# Mutating a minibinder against TusC

The target is sulfurtransferase complex subunit TusC from Candidatus Bathyarchaeota archaeon.

Target sequence: MGETMLIMRKRLIPGGRVEEGLRLSAAMLGMDYMPNVVFVDNGVEILLPDALYKNNLKDYLVVMSEMAGVYVLEESLIERELTLDDLEPSINATVIDSNELAEMAKKCTIITSF

Starting binder sequence: NIYYYSLPLGLSPVESMKEMEKKMQKAIKLNGGKPPKLVILIASDGELTDEEYKKDVKKEKKENKKLFKIIEKGVLNN

Structure prediction before any mutation:
């Protein structure tokens, strides 16, 4: 399996699409696949403080941000009047623009959107 | 070529990865036996018939046109 991107674009709800996406990304990291995890649109709300009510999901994102990378689309933050400083500080998120997202997608063979 | 498929919800991580590989193999077959430029999977709202599956992917692609346009631009321009 080549380089993979997992995009989180929906709001986090228990048992919803995004929770499954986060679990998949954590499992892939544990198997050394190192997926690119990108938050866009409503998915950026996941990175706000206290958004992750389950401790294990937050722990996964912290580890992912340190080992594989956690990315957030700048446009999605601007649309919601947010900046990097508004996000959970323990998660080391990297802000990217649309050109950077396009360059990351160029390197991928599979992209999965949640 | 870029190929779009759905990914059923409710799968374990291992099952999801198997489904991703299955769709890659399907896309390779459709792409003349060669790896496509990209396979995109979109999370679906459950198990669908083949017709419901195609309709669901088309709906999601339409609803998220801006995002997929960004991705396609990166893949197709280089």
């Amino acid at each position: 399996m080549g380089e993979t991107m997992l995009i989180m674009r929906k709001r986090l709800i228990p048992g919803g699409r995004v929770e499954e996406g986060l679990r998949l990304s954590a499992a892939m990291l544990g198997m050394d696949y190192m997926p690119n995890v990108v938050f866009v649109d409503n998915g950026v709300e996941i990175l706000l403080p206290d958004a992750l009510y389950k401790n294990n999901l937050k722990d996964y994102l912290v580890v992912m941000s340190e080992m594989a990378g956690v990315y957030v689309l700048e446009e999605s933050l601007i649309e919601r009047e947010l900046t990097l400083d508004d996000l959970e500080p323990s998660i080391n998120a990297t802000v990217i623009d649309s050109n950077e997202l396009a360059e990351m997608a160029k390197k991928c063979t599979i992209i999965t959107s949640f | 070529n870029i190929y779009y498929y759905s990914l059923p919800l409710g799968l374990s991580p291992v099952e999801s990865m198997k489904e991703m590989e299955k769709k890659m193999q399907k896309a390779i077959k459709l792409n003349g036996g060669k790896p496509p430029k990209l396979v995109i999977l979109i999370a679906s709202d459950g198990e669908l018939t083949d017709e419901e599956y195609k309709k669901d992917v088309k709906k999601e692609k339409k609803e998220n046109k801006k995002l997929f346009k960004i991705i396609e631009k990166g893949v197709l321009n280089n």

All structures and binding outcomes here are computed predictions, and none comes from an experiment.

## Variant 1: A43D, G74W

A43D with G74W is predicted to impair binding, so the start remains the running best. On strand 2, binder D43 forms salt bridges with target R9 and K10, but gives up alanine's packing against target F114 and its backbone hydrogen bond to target S113. Binder W74, on helix 3, adds contact with target A102 and K106. The disturbed strand pairing may outweigh these gains.

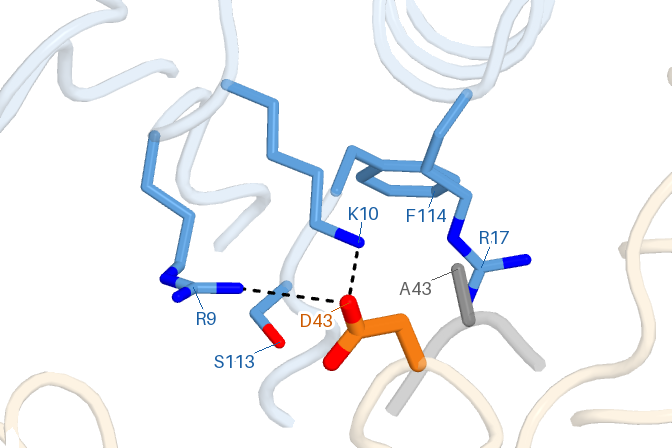
A43D, with the old side chain gray, the new one orange, and target R9, K10, R17, S113 and F114 blue. Dashes in these pictures mark polar contacts in a single prediction; a bond that most other predictions lack is treated as absent in the text.

## Variant 2: M17L, E60I, L67Q

Predicted affinity is about the same with M17L, E60I and L67Q, which are not kept. On helix 1, binder L17 still meets target L24, M28 and M31, though not Y33. E60I removes helix 2's salt bridges to target R9 and R17, and binder Q67 trades contact with target I7 for a hydrogen bond to target D41. Those salt bridges appear dispensable here.

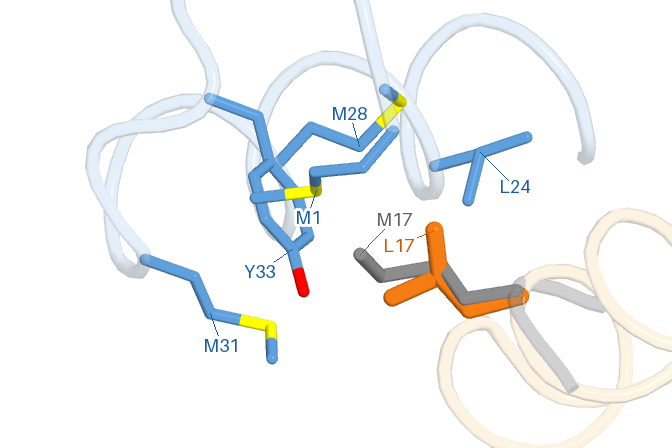
M17L beside target M1, L24, M28, M31 and Y33.

## Variant 3: S16G, D45S, N78Y

S16G, D45S and N78Y are predicted to be tolerated, leaving the running best unchanged. Binder S16 loses its contact with target L24, binder D45 its salt bridge to target R17, and binder N78 its contact with target K106. The replacements find no lasting partners, suggesting that these contacts contribute little.

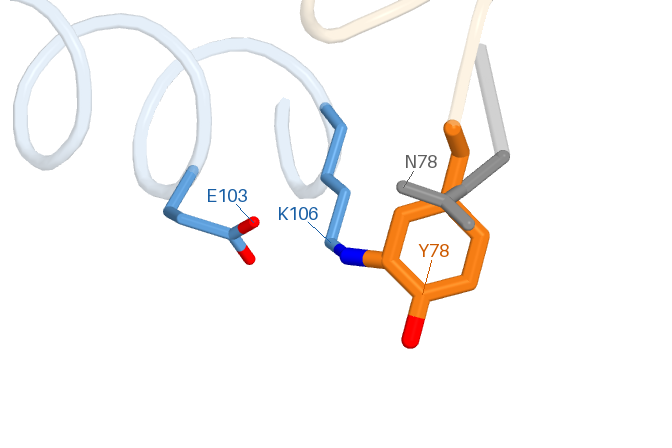
N78Y with target E103 and K106.

## Variant 4: L38K, D45N

L38K and D45N are expected to leave affinity much as it is, and neither is carried forward. Binder L38 lies against target C108 through I111. Lysine retains the target I111 contact and hydrogen-bonds to the backbone of target A105 and C108, perhaps compensating for lost packing. D45N removes the salt bridge to target R17.

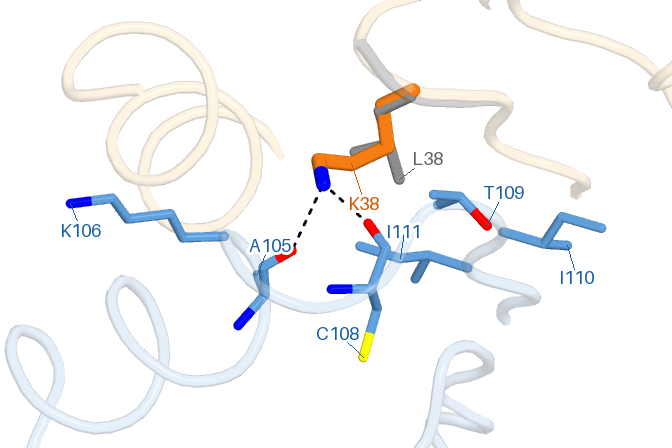
L38K alongside target A105, K106 and C108 through I111.

## Variant 5: I40L, A43E

The pair I40L and A43E is predicted to be neutral, so the running best stands. Binder L40 settles against target I111. Binder E43 sits near the like charge of target E20 but, unlike the earlier aspartate, preserves the contact with target F114 and the backbone bond to target S113. An acid seems acceptable here when the strand stays paired.

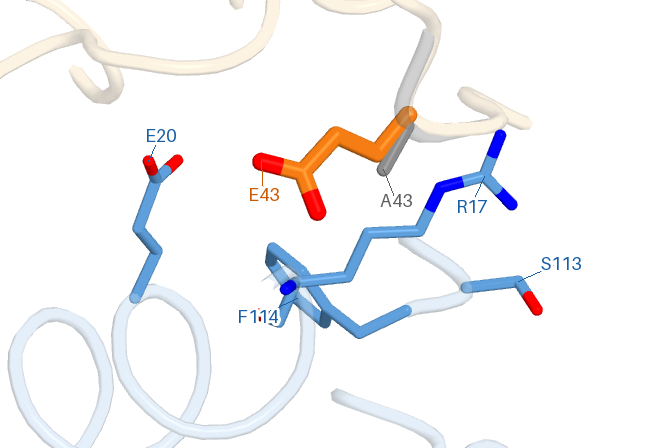
A43E among target R17, E20, S113 and F114.

## Variant 6: M24L, L38A

M24L and L38A are predicted to boost binding greatly, and this variant becomes the running best. On helix 1, binder L24 covers target T109 and I110 as methionine does. Binder A38 gives up most of leucine's contacts with target C108 through I111, while binder I71 gains target I7 and L101. A smaller strand residue may let helix 3 seat more closely, although the two mutations are not separated.

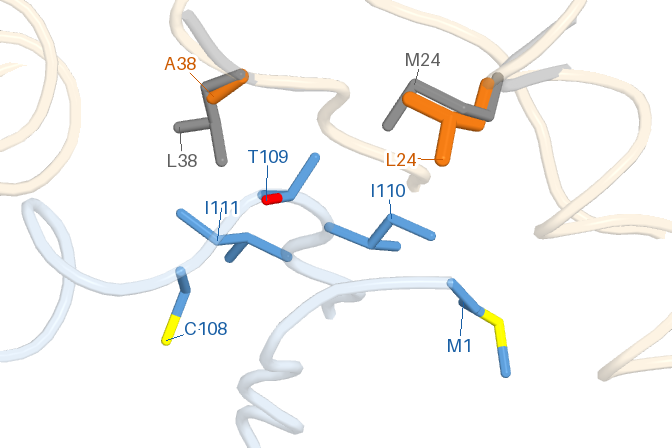
L38A and M24L with target M1 and C108 through I111.

## Variant 7: G10K, M20Q, E60D

Predicted binding hardly changes with G10K, M20Q and E60D, and they are set aside. G10K costs a loop backbone hydrogen bond to target E20. Binder Q20 leaves target M1 but stays against I110 and hydrogen-bonds to T112. Binder D60 bridges target R9 and K10 instead of R9 and R17. These polar exchanges may roughly cancel.

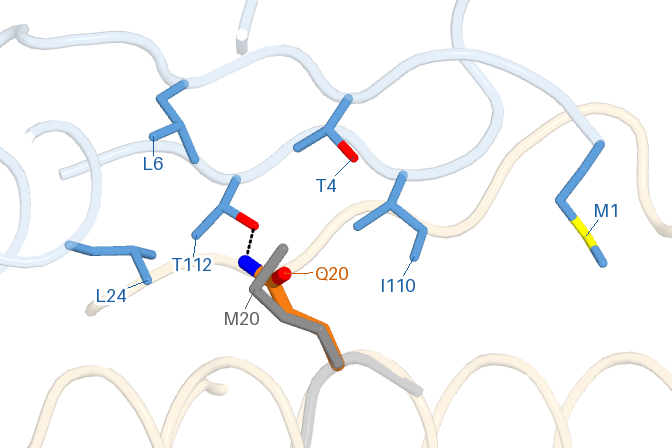
M20Q with target residues including M1, I110 and T112.

## Variant 8: L11I, N77I, N78T

With L11I, N77I and N78T, predicted affinity decreases, and the mutations are dropped. Binder position 11 only grazes target E20 before and after, as position 77 does target K106. Binder T78 loses a similarly faint contact with that lysine. These loop contacts explain little, though elsewhere binder M17 leaves target L24 and binder I71 leaves target L101.

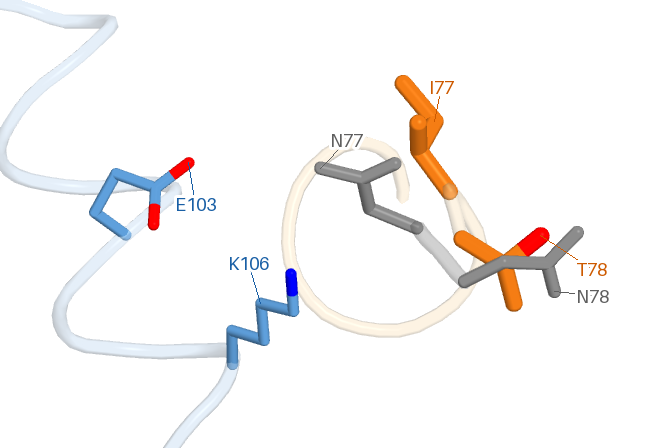
N78T and N77I with target E103 and K106.

## Variant 9: L7N, L11H, I42S

L7N, L11H and I42S are predicted to be damaging and are not retained. On strand 1, binder L7 rests against target F114, whereas asparagine merely brushes target T112. Binder positions 11 and 42 have marginal target contact in either form. Replacing three hydrophobic side chains with polar ones may weaken both the interface and the binder's own packing.

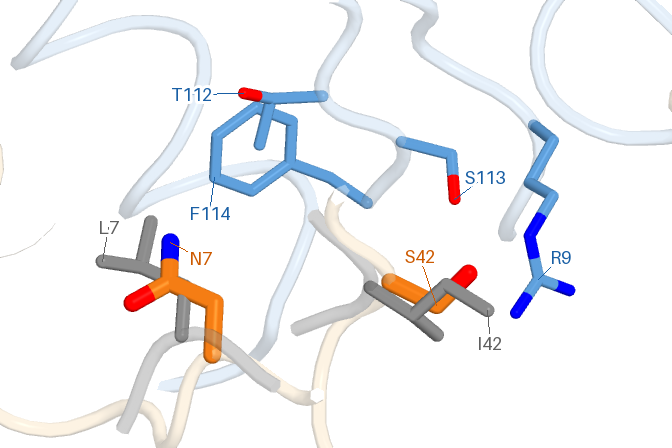
L7N and I42S with target R9, T112, S113 and F114.

## Variant 10: A38L, L41M

A38L plus L41M is expected to reduce affinity, so the running best keeps A38 and L41. The restored leucine again covers target C108 through I111, and binder I71 loses target I7 and L101. Binder M41 preserves the backbone bonds to target I111 and S113. This reversal supports the idea that leucine at binder position 38 hinders helix 3 packing.

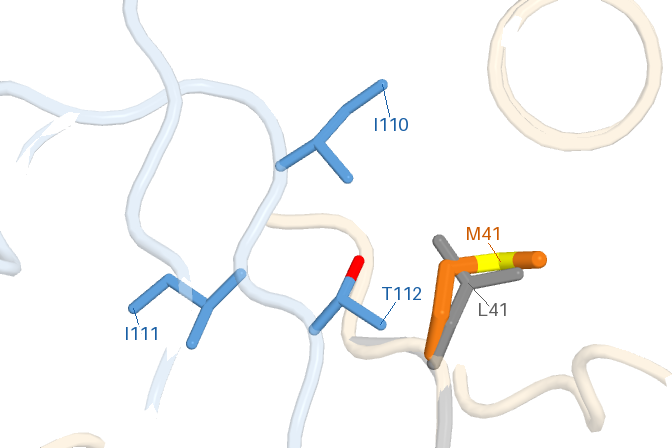
L41M beside target I110, I111 and T112.

## Variant 11: L7F, M20S, V39W

Predicted affinity decreases sharply with L7F, M20S and V39W, which are discarded. Binder F7 loses target F114, and the short S20 no longer reaches target M1 or I110. Binder W39 keeps its strand pairing and adds packing against target T109 and I110. Binder P13 and S16 both leave target L24, suggesting that helix 1 shifts.

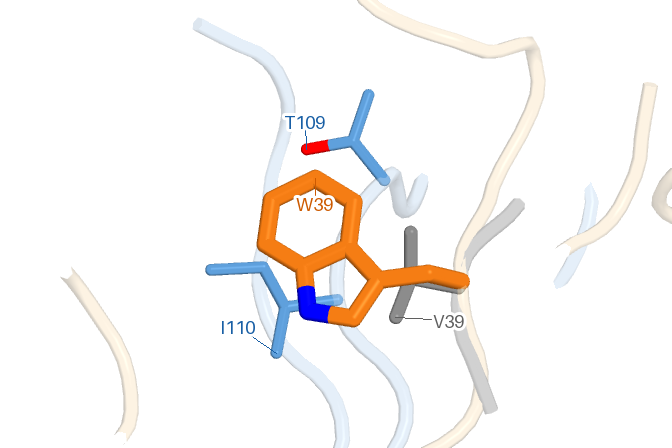
V39W next to target T109 and I110.

## Variant 12: I71L, G74A

I71L and G74A are predicted to diminish binding, and the running best holds. Binder L71 retains target I7 and I111 but loses L101 and A105. Binder A74 gains target A102, while binder V75 separates from target A105. Isoleucine's branching may fit this hydrophobic patch better, or the added methyl group may displace the helix.

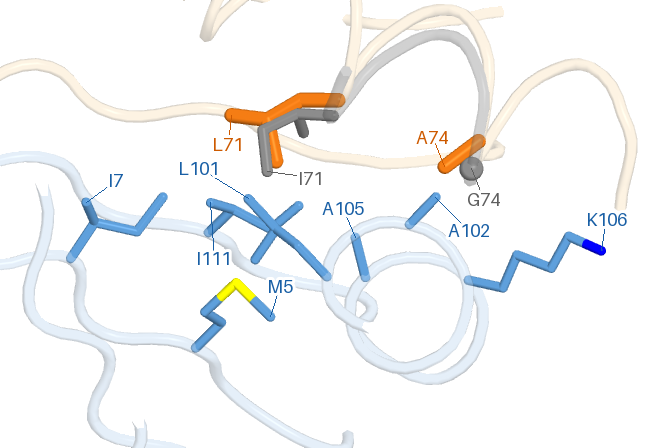
I71L and G74A with target residues including I7, L101, A102, A105 and I111.

## Variant 13: G10K, V14E, L41M

G10K, V14E and L41M are predicted to be tolerated but are not adopted. G10K again removes the backbone bond to target E20, and binder position 14 has no stable target partner either way. Binder M41 reproduces leucine's strand pairing and contact with target T112. Its tolerance here points toward A38L as the likelier liability in variant 10.

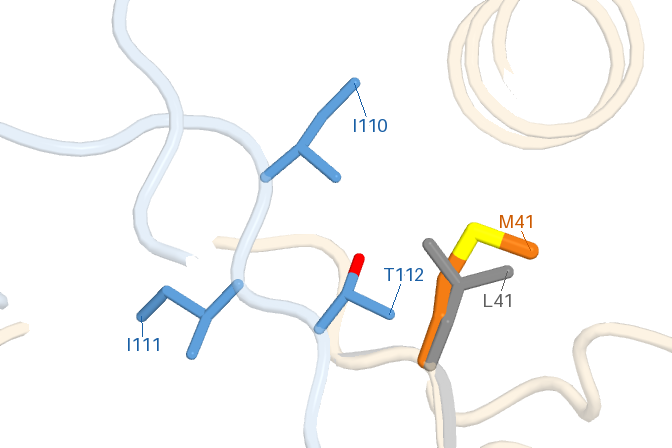
L41M with target I110 through T112.

## Variant 14: F68D, I71M, V75A

Together, F68D, I71M and V75A are predicted to impair binding severely, and none is kept. F68D removes the ring lying against target S113, and V75A removes the contact with target A105. Binder M71 holds target I7, A105 and I111 but misses L101. Thinning helix 3's hydrophobic face while adding a charge plausibly explains the decline.

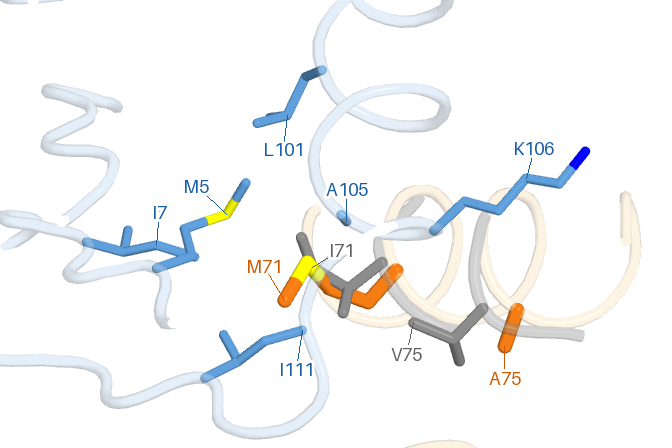
I71M and V75A with target M5, I7, L101, A105, K106 and I111.

## Variant 15: L7D, L41K, L67Y

L7D, L41K and L67Y are expected to reduce affinity greatly and are rejected. In the running best, these leucines touch target F114, T112 and I7, respectively. The variant cannot be placed reliably on the target, so its contacts are unknown. Burying two charges and fitting a larger ring could each be costly.

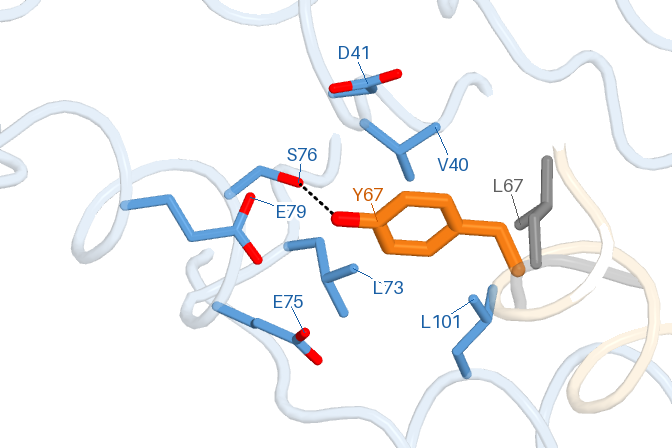
L67Y with target residues including V40, D41, E75, E79 and L101.

## Variant 16: E21L, D45H, F68Y

E21L, D45H and F68Y leave predicted affinity about level, and the running best is unchanged. Binder L21 makes fuller contact with target M1, while D45H removes the salt bridge to target R17. Binder Y68 keeps an aromatic ring against target S113 and adds a hydrogen bond to it, which may make this a conservative replacement.

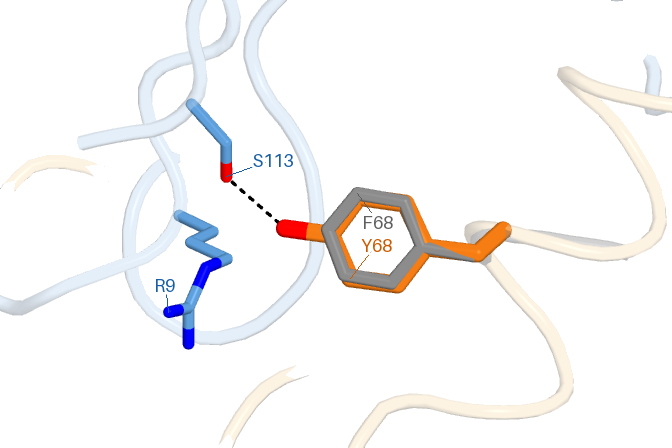
F68Y beside target R9 and S113.

## Variant 17: L24I, N64Y, F68N

The combination of L24I, N64Y and F68N is predicted to be damaging and goes no further. Binder I24 keeps target I110 and exchanges T109 for M1. Binder Y64 hydrogen-bonds to target K10 instead of R9, and binder N68 loses target S113. As in variant 14, removing the ring at binder position 68 may matter, but its effect is not isolated.

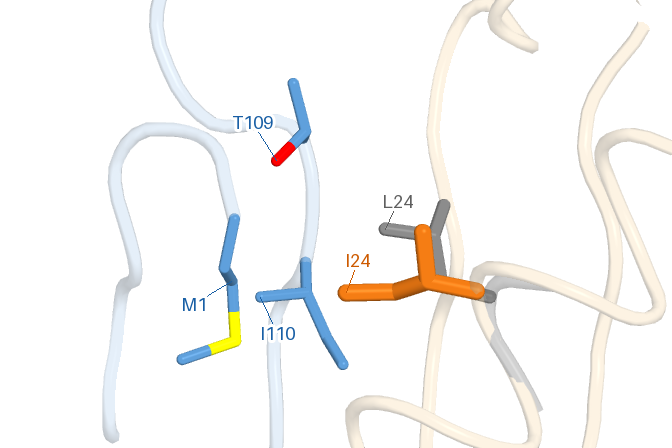
L24I with target M1, T109 and I110.

## Variant 18: E19K, Y53E, E63K

E19K, Y53E and E63K are predicted to improve binding, and all three enter the running best. None of the original residues has a lasting target contact, and binder K63 now approaches the like charge of target K10. Binder L41 gains target I110, while binder L7, M17 and A43 each lose a packing contact. The contacts do not explain the gain; changes within the binder's helices may contribute.

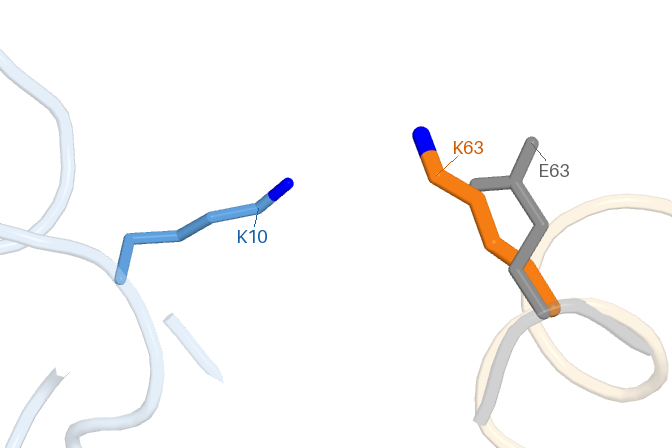
E63K near target K10.

## Variant 19: L7Y, N64D, L67V

Predicted affinity decreases with L7Y, N64D and L67V, so they are not carried forward. Binder Y7 reaches target L24, T112 and F114, but binder P13 and S16 lose target L24, possibly through crowding. Binder D64 forms salt bridges with target R9 and K10 yet sits near the acidic target D41. The shorter binder V67 keeps target V40 and loses I7.

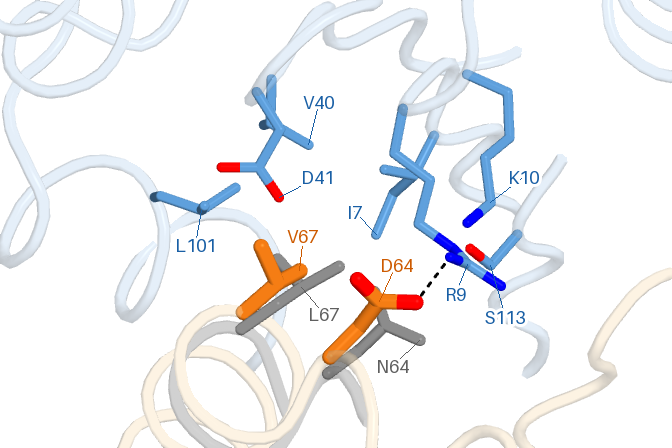
L67V and N64D with target residues including I7, R9, K10, V40 and D41.

## The final design and what the predictions favor

The overall best is variant 18, which carries E19K, M24L, L38A, Y53E and E63K and is predicted to bind far better than the start.

Final binder sequence: NIYYYSLPLGLSPVESMKKMEKKLQKAIKLNGGKPPKAVILIASDGELTDEEEKKDVKKEKKKNKKLFKIIEKGVLNN

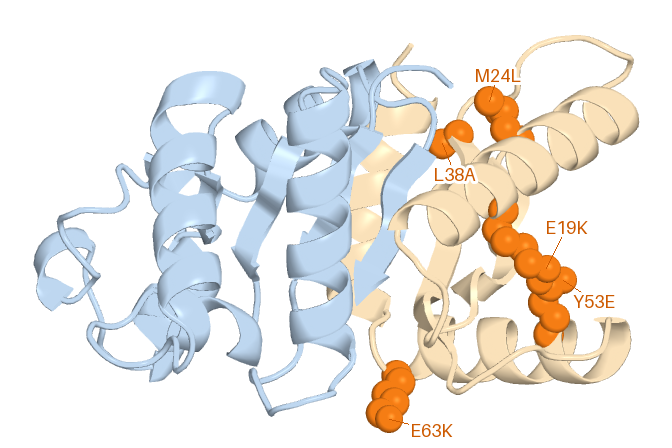
The whole final complex, with the target pale blue, the binder pale orange, and side chains that differ from the start as orange spheres.

The predictions favor a binder strand whose positions 39, 41 and 43 pair through the backbone with target T109, I111 and S113. Leucine or methionine suits binder position 41, and alanine appears preferable to leucine at 38.

Two largely hydrophobic helix faces support that strand. On helix 1, binder P13, M17, M20 and L24 cover a surface including target L24, M28, M31 and I110. On helix 3, the favored binder has L67, an aromatic ring at 68, I70, I71 and V75, with I71 reaching target I7, L101 and A105.

The predictions disfavor combinations that strip those faces, break the strand pairing, or replace binder L7 with polar or aromatic residues. Both variants that enlarge binder G74 also fare worse. Salt bridges from binder D45 and E60 appear optional, and new ones to target R9 and K10 bring no predicted gain in the combinations tried. Because every variant combines mutations, these preferences at single positions remain inferences.